Minibinder variants against a Chryseobacterium PepSY domain-containing protein

The target is a PepSY domain-containing protein from Chryseobacterium. Its binding site spans strands rich in aromatic residues and adjoining loops with many acidic side chains.

Target sequence: MITKEQALEIVKQYLQDRKREYISIDEKDEIYYQEQKMINYGKYEDKIRNIFVVTYYLEGYQEPIPQFVIVDAETGEVHCTYTKHGYAEEWEDDDEL

Starting binder sequence: QRRRRAAAGGGGYARPASRQELLREVRAILDLIAYAKSPEKRMLLIRFLLDFLREQEEARRAQ

Structure prediction before any mutation:
Amino acid sequence: MITKEQALEIVKQYLQDRKREYISIDEKDEIYYQEQKMINYGKYEDKIRNIFVVTYYLEGYQEPIPQFVIVDAETGEVHCTYTKHGYAEEWEDDDEL
Amino acid sequence: QRRRRAAAGGGGYARPASRQELLREVRAILDLIAYAKSPEKRMLLIRFLLDFLREQEEARRAQ
């Protein structure tokens, strides 16, 4: 199982790779470990995994807007990003060759 | 042939397709609210839930 600190670094890299801007990201005290959670979107959809939930924030009109990155607690794989609009869609990369 | 797409600003969003999926997502948000340590984060999460529900209702009405 990875640590909360590792999950945070994974998410920072994930966001940088996707060029997602943010005004802040919650540190380990507000990173949540959740056991036996069903994954609702993506490659592992309908599978039960242990996860970390890492929150980052976008600038909002009156208050920050939270975004949630779901990280597999065992493998460190990012499963999805959950937003108020639903799950952010990701497509497979053409440069896998 | 497959293509990577940036989720921020360029991609779409996957919404719940059924009432059952919607309720699972609401439960997931409620769990986050219960886990929040600070009153400030808890308030942001409550507003997030309300915004999520408003967007699902607006999407339903647009159909």

The 63-residue binder begins with a long loop that runs along target residues 83 to 92, followed by two helices that lie across target Y32, F68 and Y82. Every structure and every effect on binding described here comes from computation, with no experiment behind it. Each mutant is compared with the parent sequence, meaning the best design up to that point.

The first mutant, R2P, replaces an arginine that only grazes target E92 and D93. Predicted binding is essentially unchanged. The proline finds no stable partner, and binder R3 loses its backbone hydrogen bond to target E92, which suggests that this bond contributes little. The parent sequence stays.

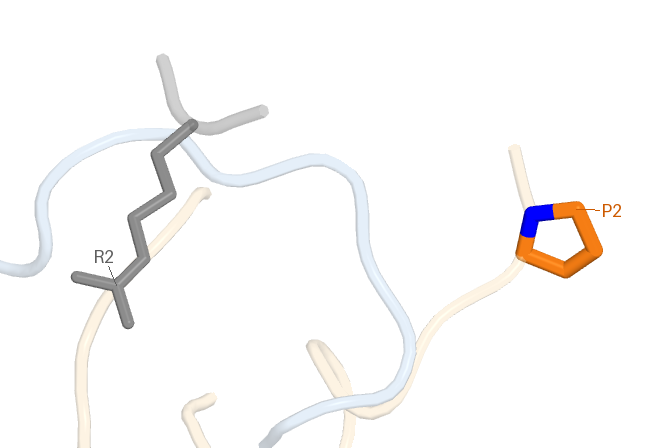
R2P, with the old binder laid onto the new pose and no target residue near enough to draw; close-ups show old side chains in gray, new ones in orange and target residues in blue. Only one of the repeated predictions is pictured each time, with dashes for its possible hydrogen bonds; a bond that most other predictions lack is treated as absent in the text.

A14V and E25F come together. Loop residue A14 rests against target Y41 and shares a backbone hydrogen bond with Y87, while E25, in the first helix, lies against target Y82 and Y87 and hydrogen-bonds to Y82. The modelled interface improves greatly, and this mutant becomes the parent sequence. V14 keeps the alanine's contacts and adds target E89. F25 gives up the hydrogen bond but covers target Y82, G86 and Y87. Binder R24 and A28 also gain contacts, with target N40 and Y82 respectively. Larger nonpolar groups probably suit this tyrosine-rich patch, although neither replacement can be credited alone.

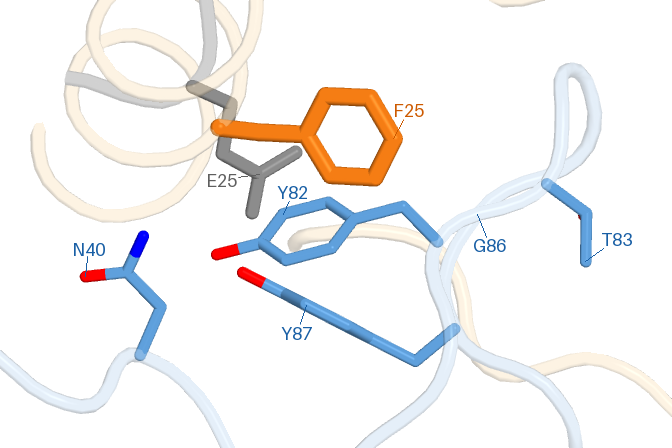
E25F with target N40, Y82, T83, G86 and Y87.

R2A with V14G alters an arginine now salt-bridged to target D95 and the valine touching target Y41 and E89. The pair is predicted to weaken binding and is dropped. A2 only skims the target, and G14 retains just the backbone bond to target Y87. Lost valine packing and a more flexible loop are plausible causes, though the missing salt bridge may contribute.

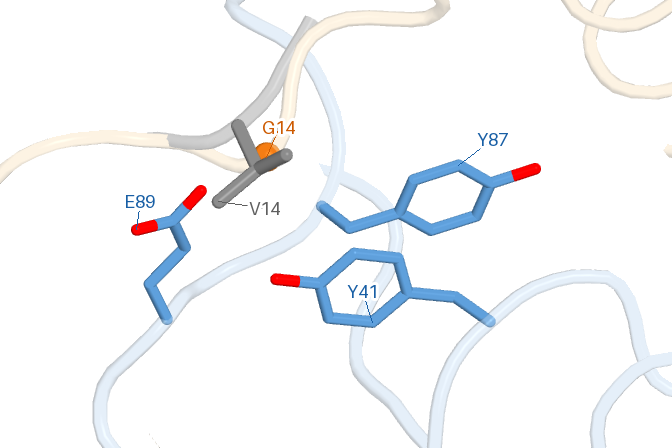
V14G with target Y41, Y87 and E89.

F25T and F52Y replace the ring over target Y82, G86 and Y87 and a second-helix ring beside target K84. This mutant underperforms badly in silico and is not kept. Y52 still meets target K84, but T25 hardly reaches the tyrosines. The binder shifts, and its loop loses contacts with target T83, H85 and E89. Threonine is probably too small to fill in for phenylalanine, though its effect is not isolated.

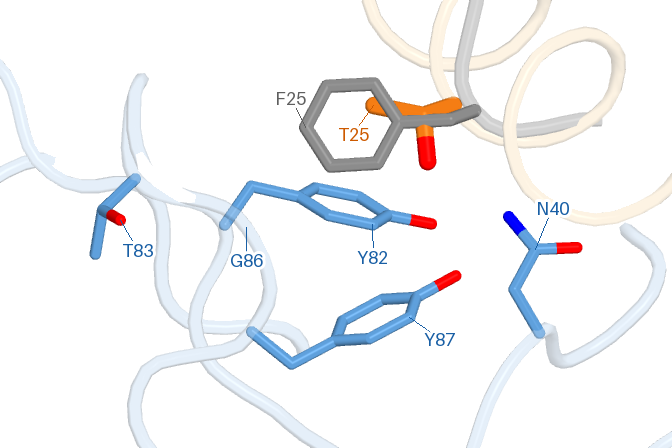
F25T with target N40, Y82, T83, G86 and Y87.

E21K with F52G changes a first-helix glutamate near the like-charged target E45, and the phenylalanine against target K84. The modelled interface deteriorates, so the parent sequence stands. K21 forms a salt bridge with target E45, but G52 nearly loses touch with target K84, and binder D51 no longer rests against that lysine. Glycine removes packing and tends to destabilize helices, which may outweigh any benefit of the new charge pair.

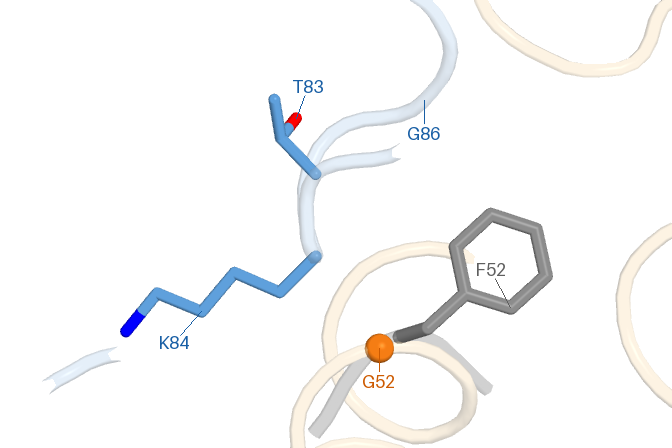
F52G with target T83, K84 and G86.

R24S and Y35K both fall in the first helix. R24 touches target M38, hydrogen-bonds to N40 and forms a salt bridge with D46, while Y35 leans on target Y32 and Q34. The combination is predicted to diminish binding sharply and is discarded. S24 makes only marginal contact, and K35 reaches target Y32 alone. Binder I29 and F48 also come away from target Y82. The helix seems to lose support at both ends.

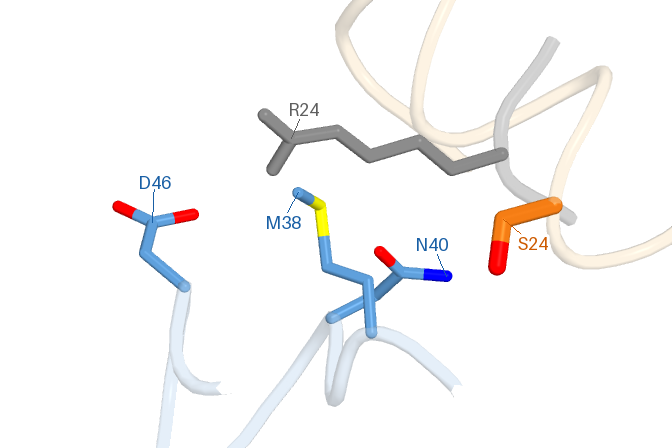
R24S with target M38, N40 and D46.

Y35K alone replaces the same ring beside target Y32 and Q34. It underperforms in silico, less severely than the double mutant, and is also set aside. The lysine touches both residues and hydrogen-bonds to the backbone of target Y33, while binder L44 loses target E63. A flexible chain apparently serves less well here than a flat ring. The comparison also implies that R24S adds a cost of its own.

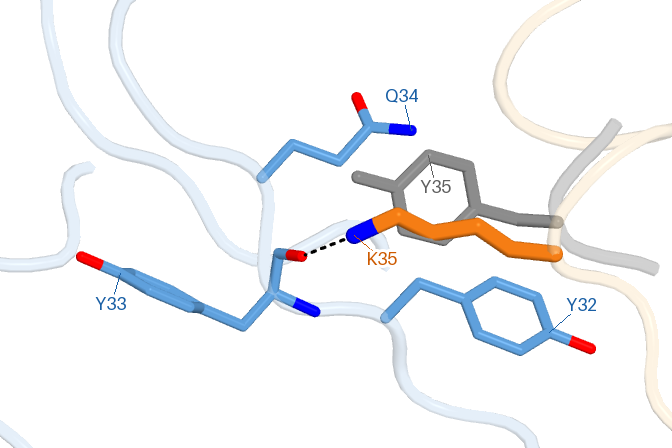
Y35K with target Y32, Y33 and Q34.

D51E lengthens an acidic second-helix residue that sits against target K84. The modelled interface holds level, and D51 stays. The glutamate adds a salt bridge to that lysine, while binder F48 loses target Y82 and binder R3 loses target W91, so gains and losses may cancel.

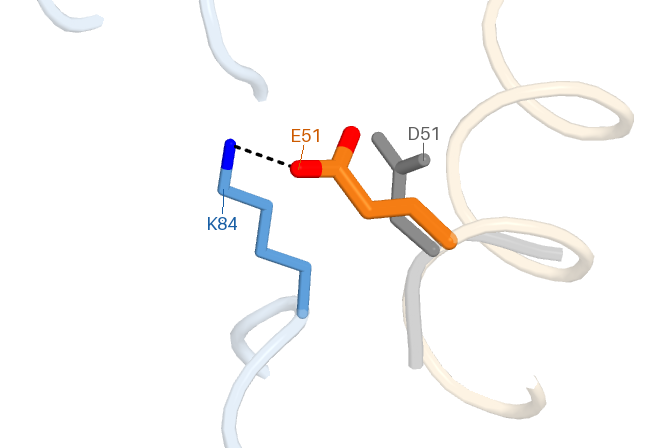
D51E with target K84.

Q1K replaces the binder's first residue, which hydrogen-bonds to target D94. It makes no appreciable difference to predicted binding and is not adopted. The lysine merely brushes target D94 and E96, perhaps because the chain end is too mobile to hold a charge pair.

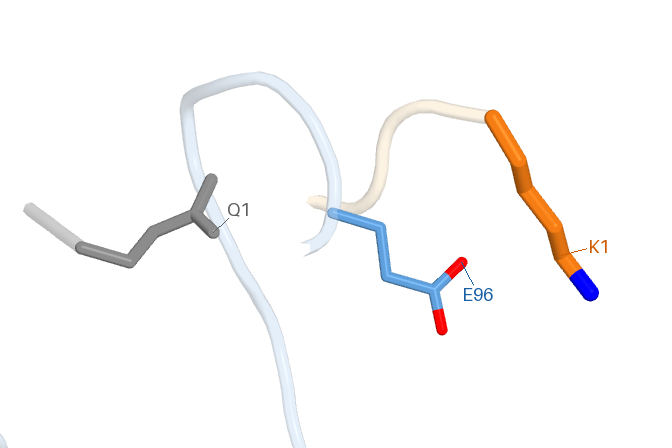
Q1K with target E96, the old binder laid onto the new pose.

R15L changes a loop arginine with only a glancing contact to target H85. The replacement is predicted to weaken binding, so R15 remains. Leucine is similarly peripheral, near target H85 and G86, and the contacts do not explain the result.

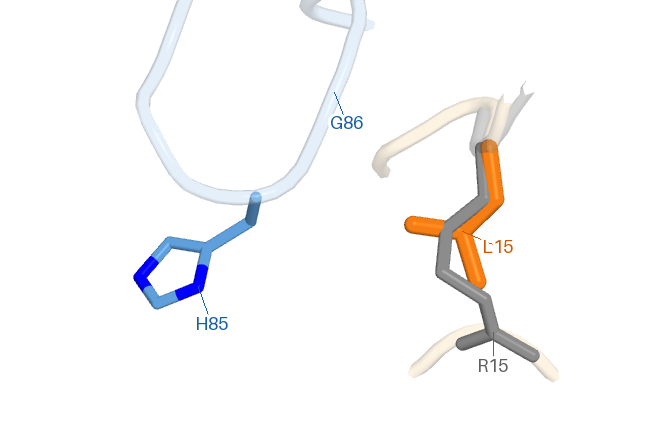
R15L with target H85 and G86.

E55Y affects a second-helix glutamate that lies against target H85 and hydrogen-bonds to it. In silico the mutant is on a par with the parent sequence, which is retained. Tyrosine keeps the packing without the hydrogen bond, suggesting that the bond is dispensable or that the ring compensates.

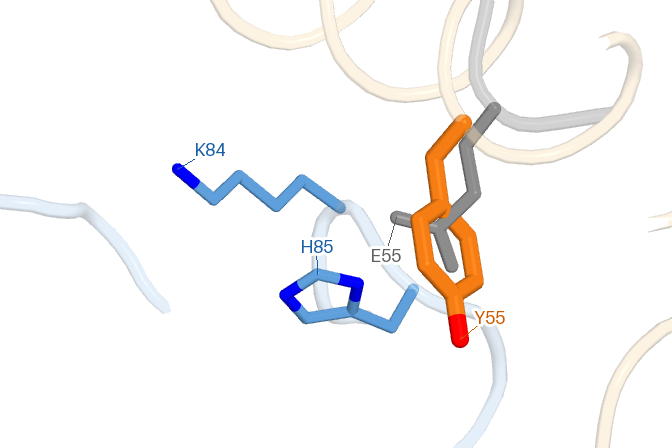
E55Y with target K84 and H85.

L45I exchanges the second-helix leucine on target F68 for its isomer. It is predicted to strengthen binding and joins A14V and E25F in the parent sequence. Isoleucine still contacts target F68, while binder K41 gains a hydrogen bond to target Y57 and binder R3 leaves target W91. The different branching may let the helix settle more favorably on the strands.

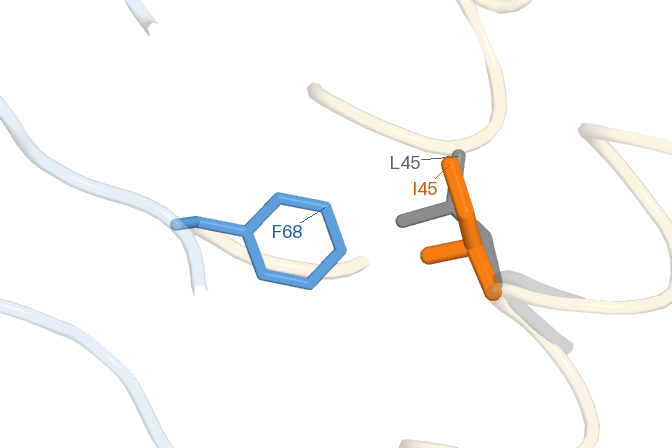
L45I with target F68.

A28F enlarges a first-helix alanine that touches target Y82. Predicted binding stays about level, and the alanine is kept. The ring reaches target I51 and I70 as well as Y82, but binder Y35, K37 and L44 lose contacts with target Y32, D29 and Y57 respectively. The added bulk appears to trade packing in one place for contacts in another.

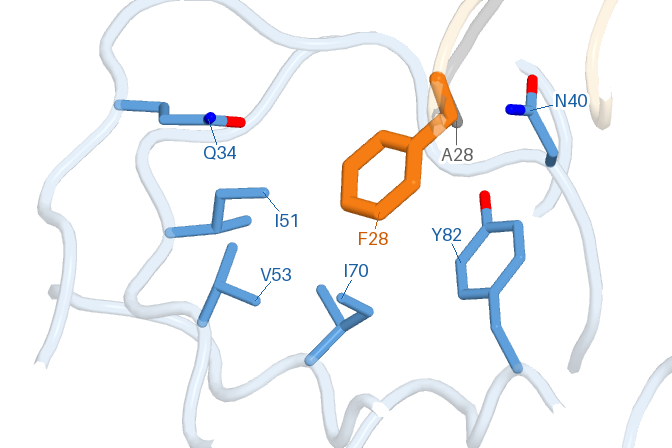
A28F with target Q34, N40, I51, V53, I70 and Y82.

R4Q and R47M replace a loop arginine against target W91 and a second-helix arginine salt-bridged to target E63. The modelled interface is neither better nor worse, and the parent sequence is unchanged. Q4 has no lasting contact, whereas M47 still lies along target E63 without the charge pairing. Neither arginine looks essential, although rearranged contacts around binder L32, K37 and K41 could mask a cost.

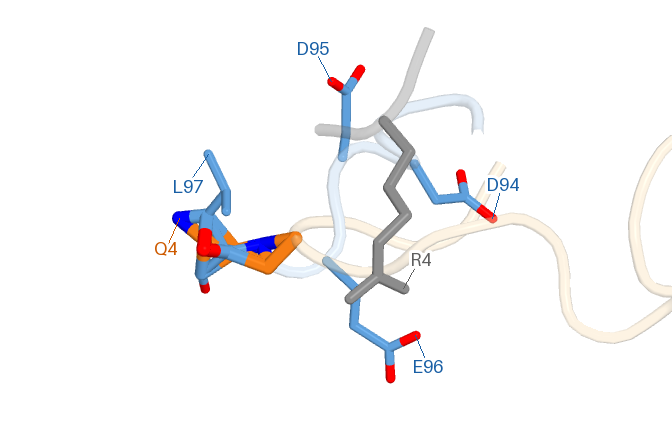
R4Q with target D94, D95, E96 and L97, the old binder laid onto the new pose.

Y13W with A28F alters the loop tyrosine on target T83 and H85 and, again, the alanine by target Y82. The mutant roughly matches the parent sequence in silico and is not carried forward. W13 keeps only target H85, and F28 once more adds target I51 and I70. Since A28F alone is neutral, tryptophan probably changes little.

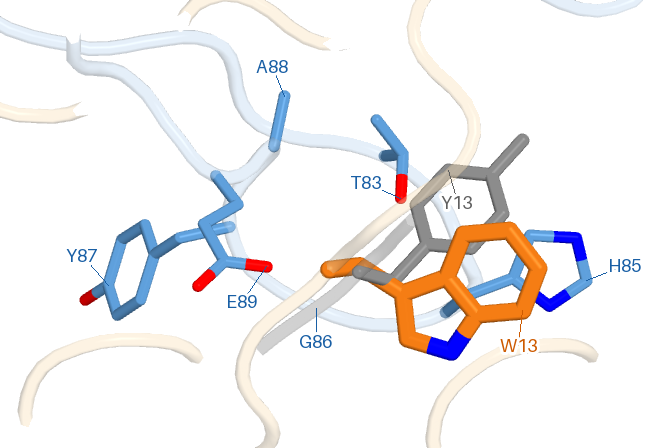
Y13W with target T83, H85, G86, Y87, A88 and E89.

F25I and I29F swap two side chains a helical turn apart: the ring on target Y82, G86 and Y87, and the isoleucine on target Y82. The modelled interface deteriorates steeply, and the swap is rejected. F29 contacts target F68 and Y82, but I25 holds only Y82, and the binder loop loses contacts with target Y41, T83 and E89. As in the F25T mutant, loop contacts suffer when the ring goes, suggesting that F25 helps seat the loop. Both mutants, however, carry a second replacement.

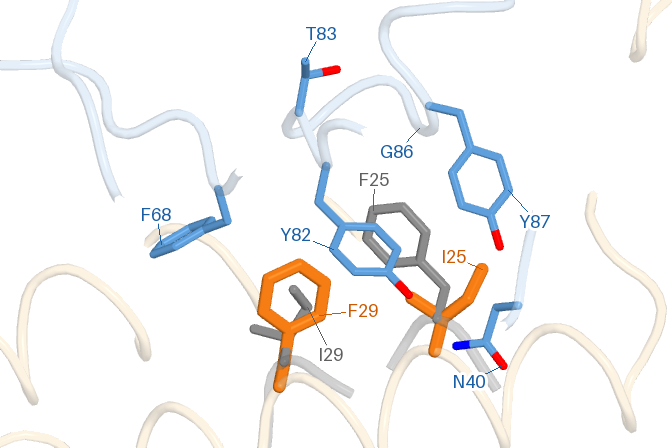
F25I and I29F with target N40, F68, Y82, T83, G86 and Y87.

The best design overall carries A14V, E25F and L45I. It far outperforms the starting binder in silico, and its interface is predicted with confidence.

Final binder sequence: QRRRRAAAGGGGYVRPASRQELLRFVRAILDLIAYAKSPEKRMLIIRFLLDFLREQEEARRAQ

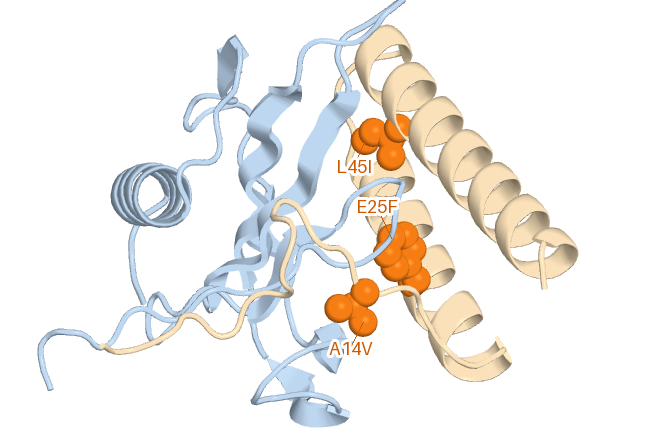
The final complex, with the target in pale blue, the binder in pale orange and side chains that differ from the start as orange spheres.

The predictions favor a binder that covers this target's aromatic surface with well-fitted nonpolar groups: phenylalanine at 25 against target Y82, G86 and Y87, valine at 14 against target Y41 and E89, and isoleucine at 45 on target F68. They also favor tyrosine at 35 beside target Y32 and Q34, arginine at 24 near target D46 and, for unclear reasons, arginine at 15. Binder L32, K41, L44 and F48 also sit in the modelled interface, but their preferences are untested.

The predictions argue against smaller, nonaromatic residues at 25, glycine at 14 or 52 and serine at 24, all judged from double mutants, and against lysine at 35 or leucine at 15. Extra bulk at 13 or 28, an added salt bridge at 51 and the replacements tried at the binder's N-terminus bring no predicted gain.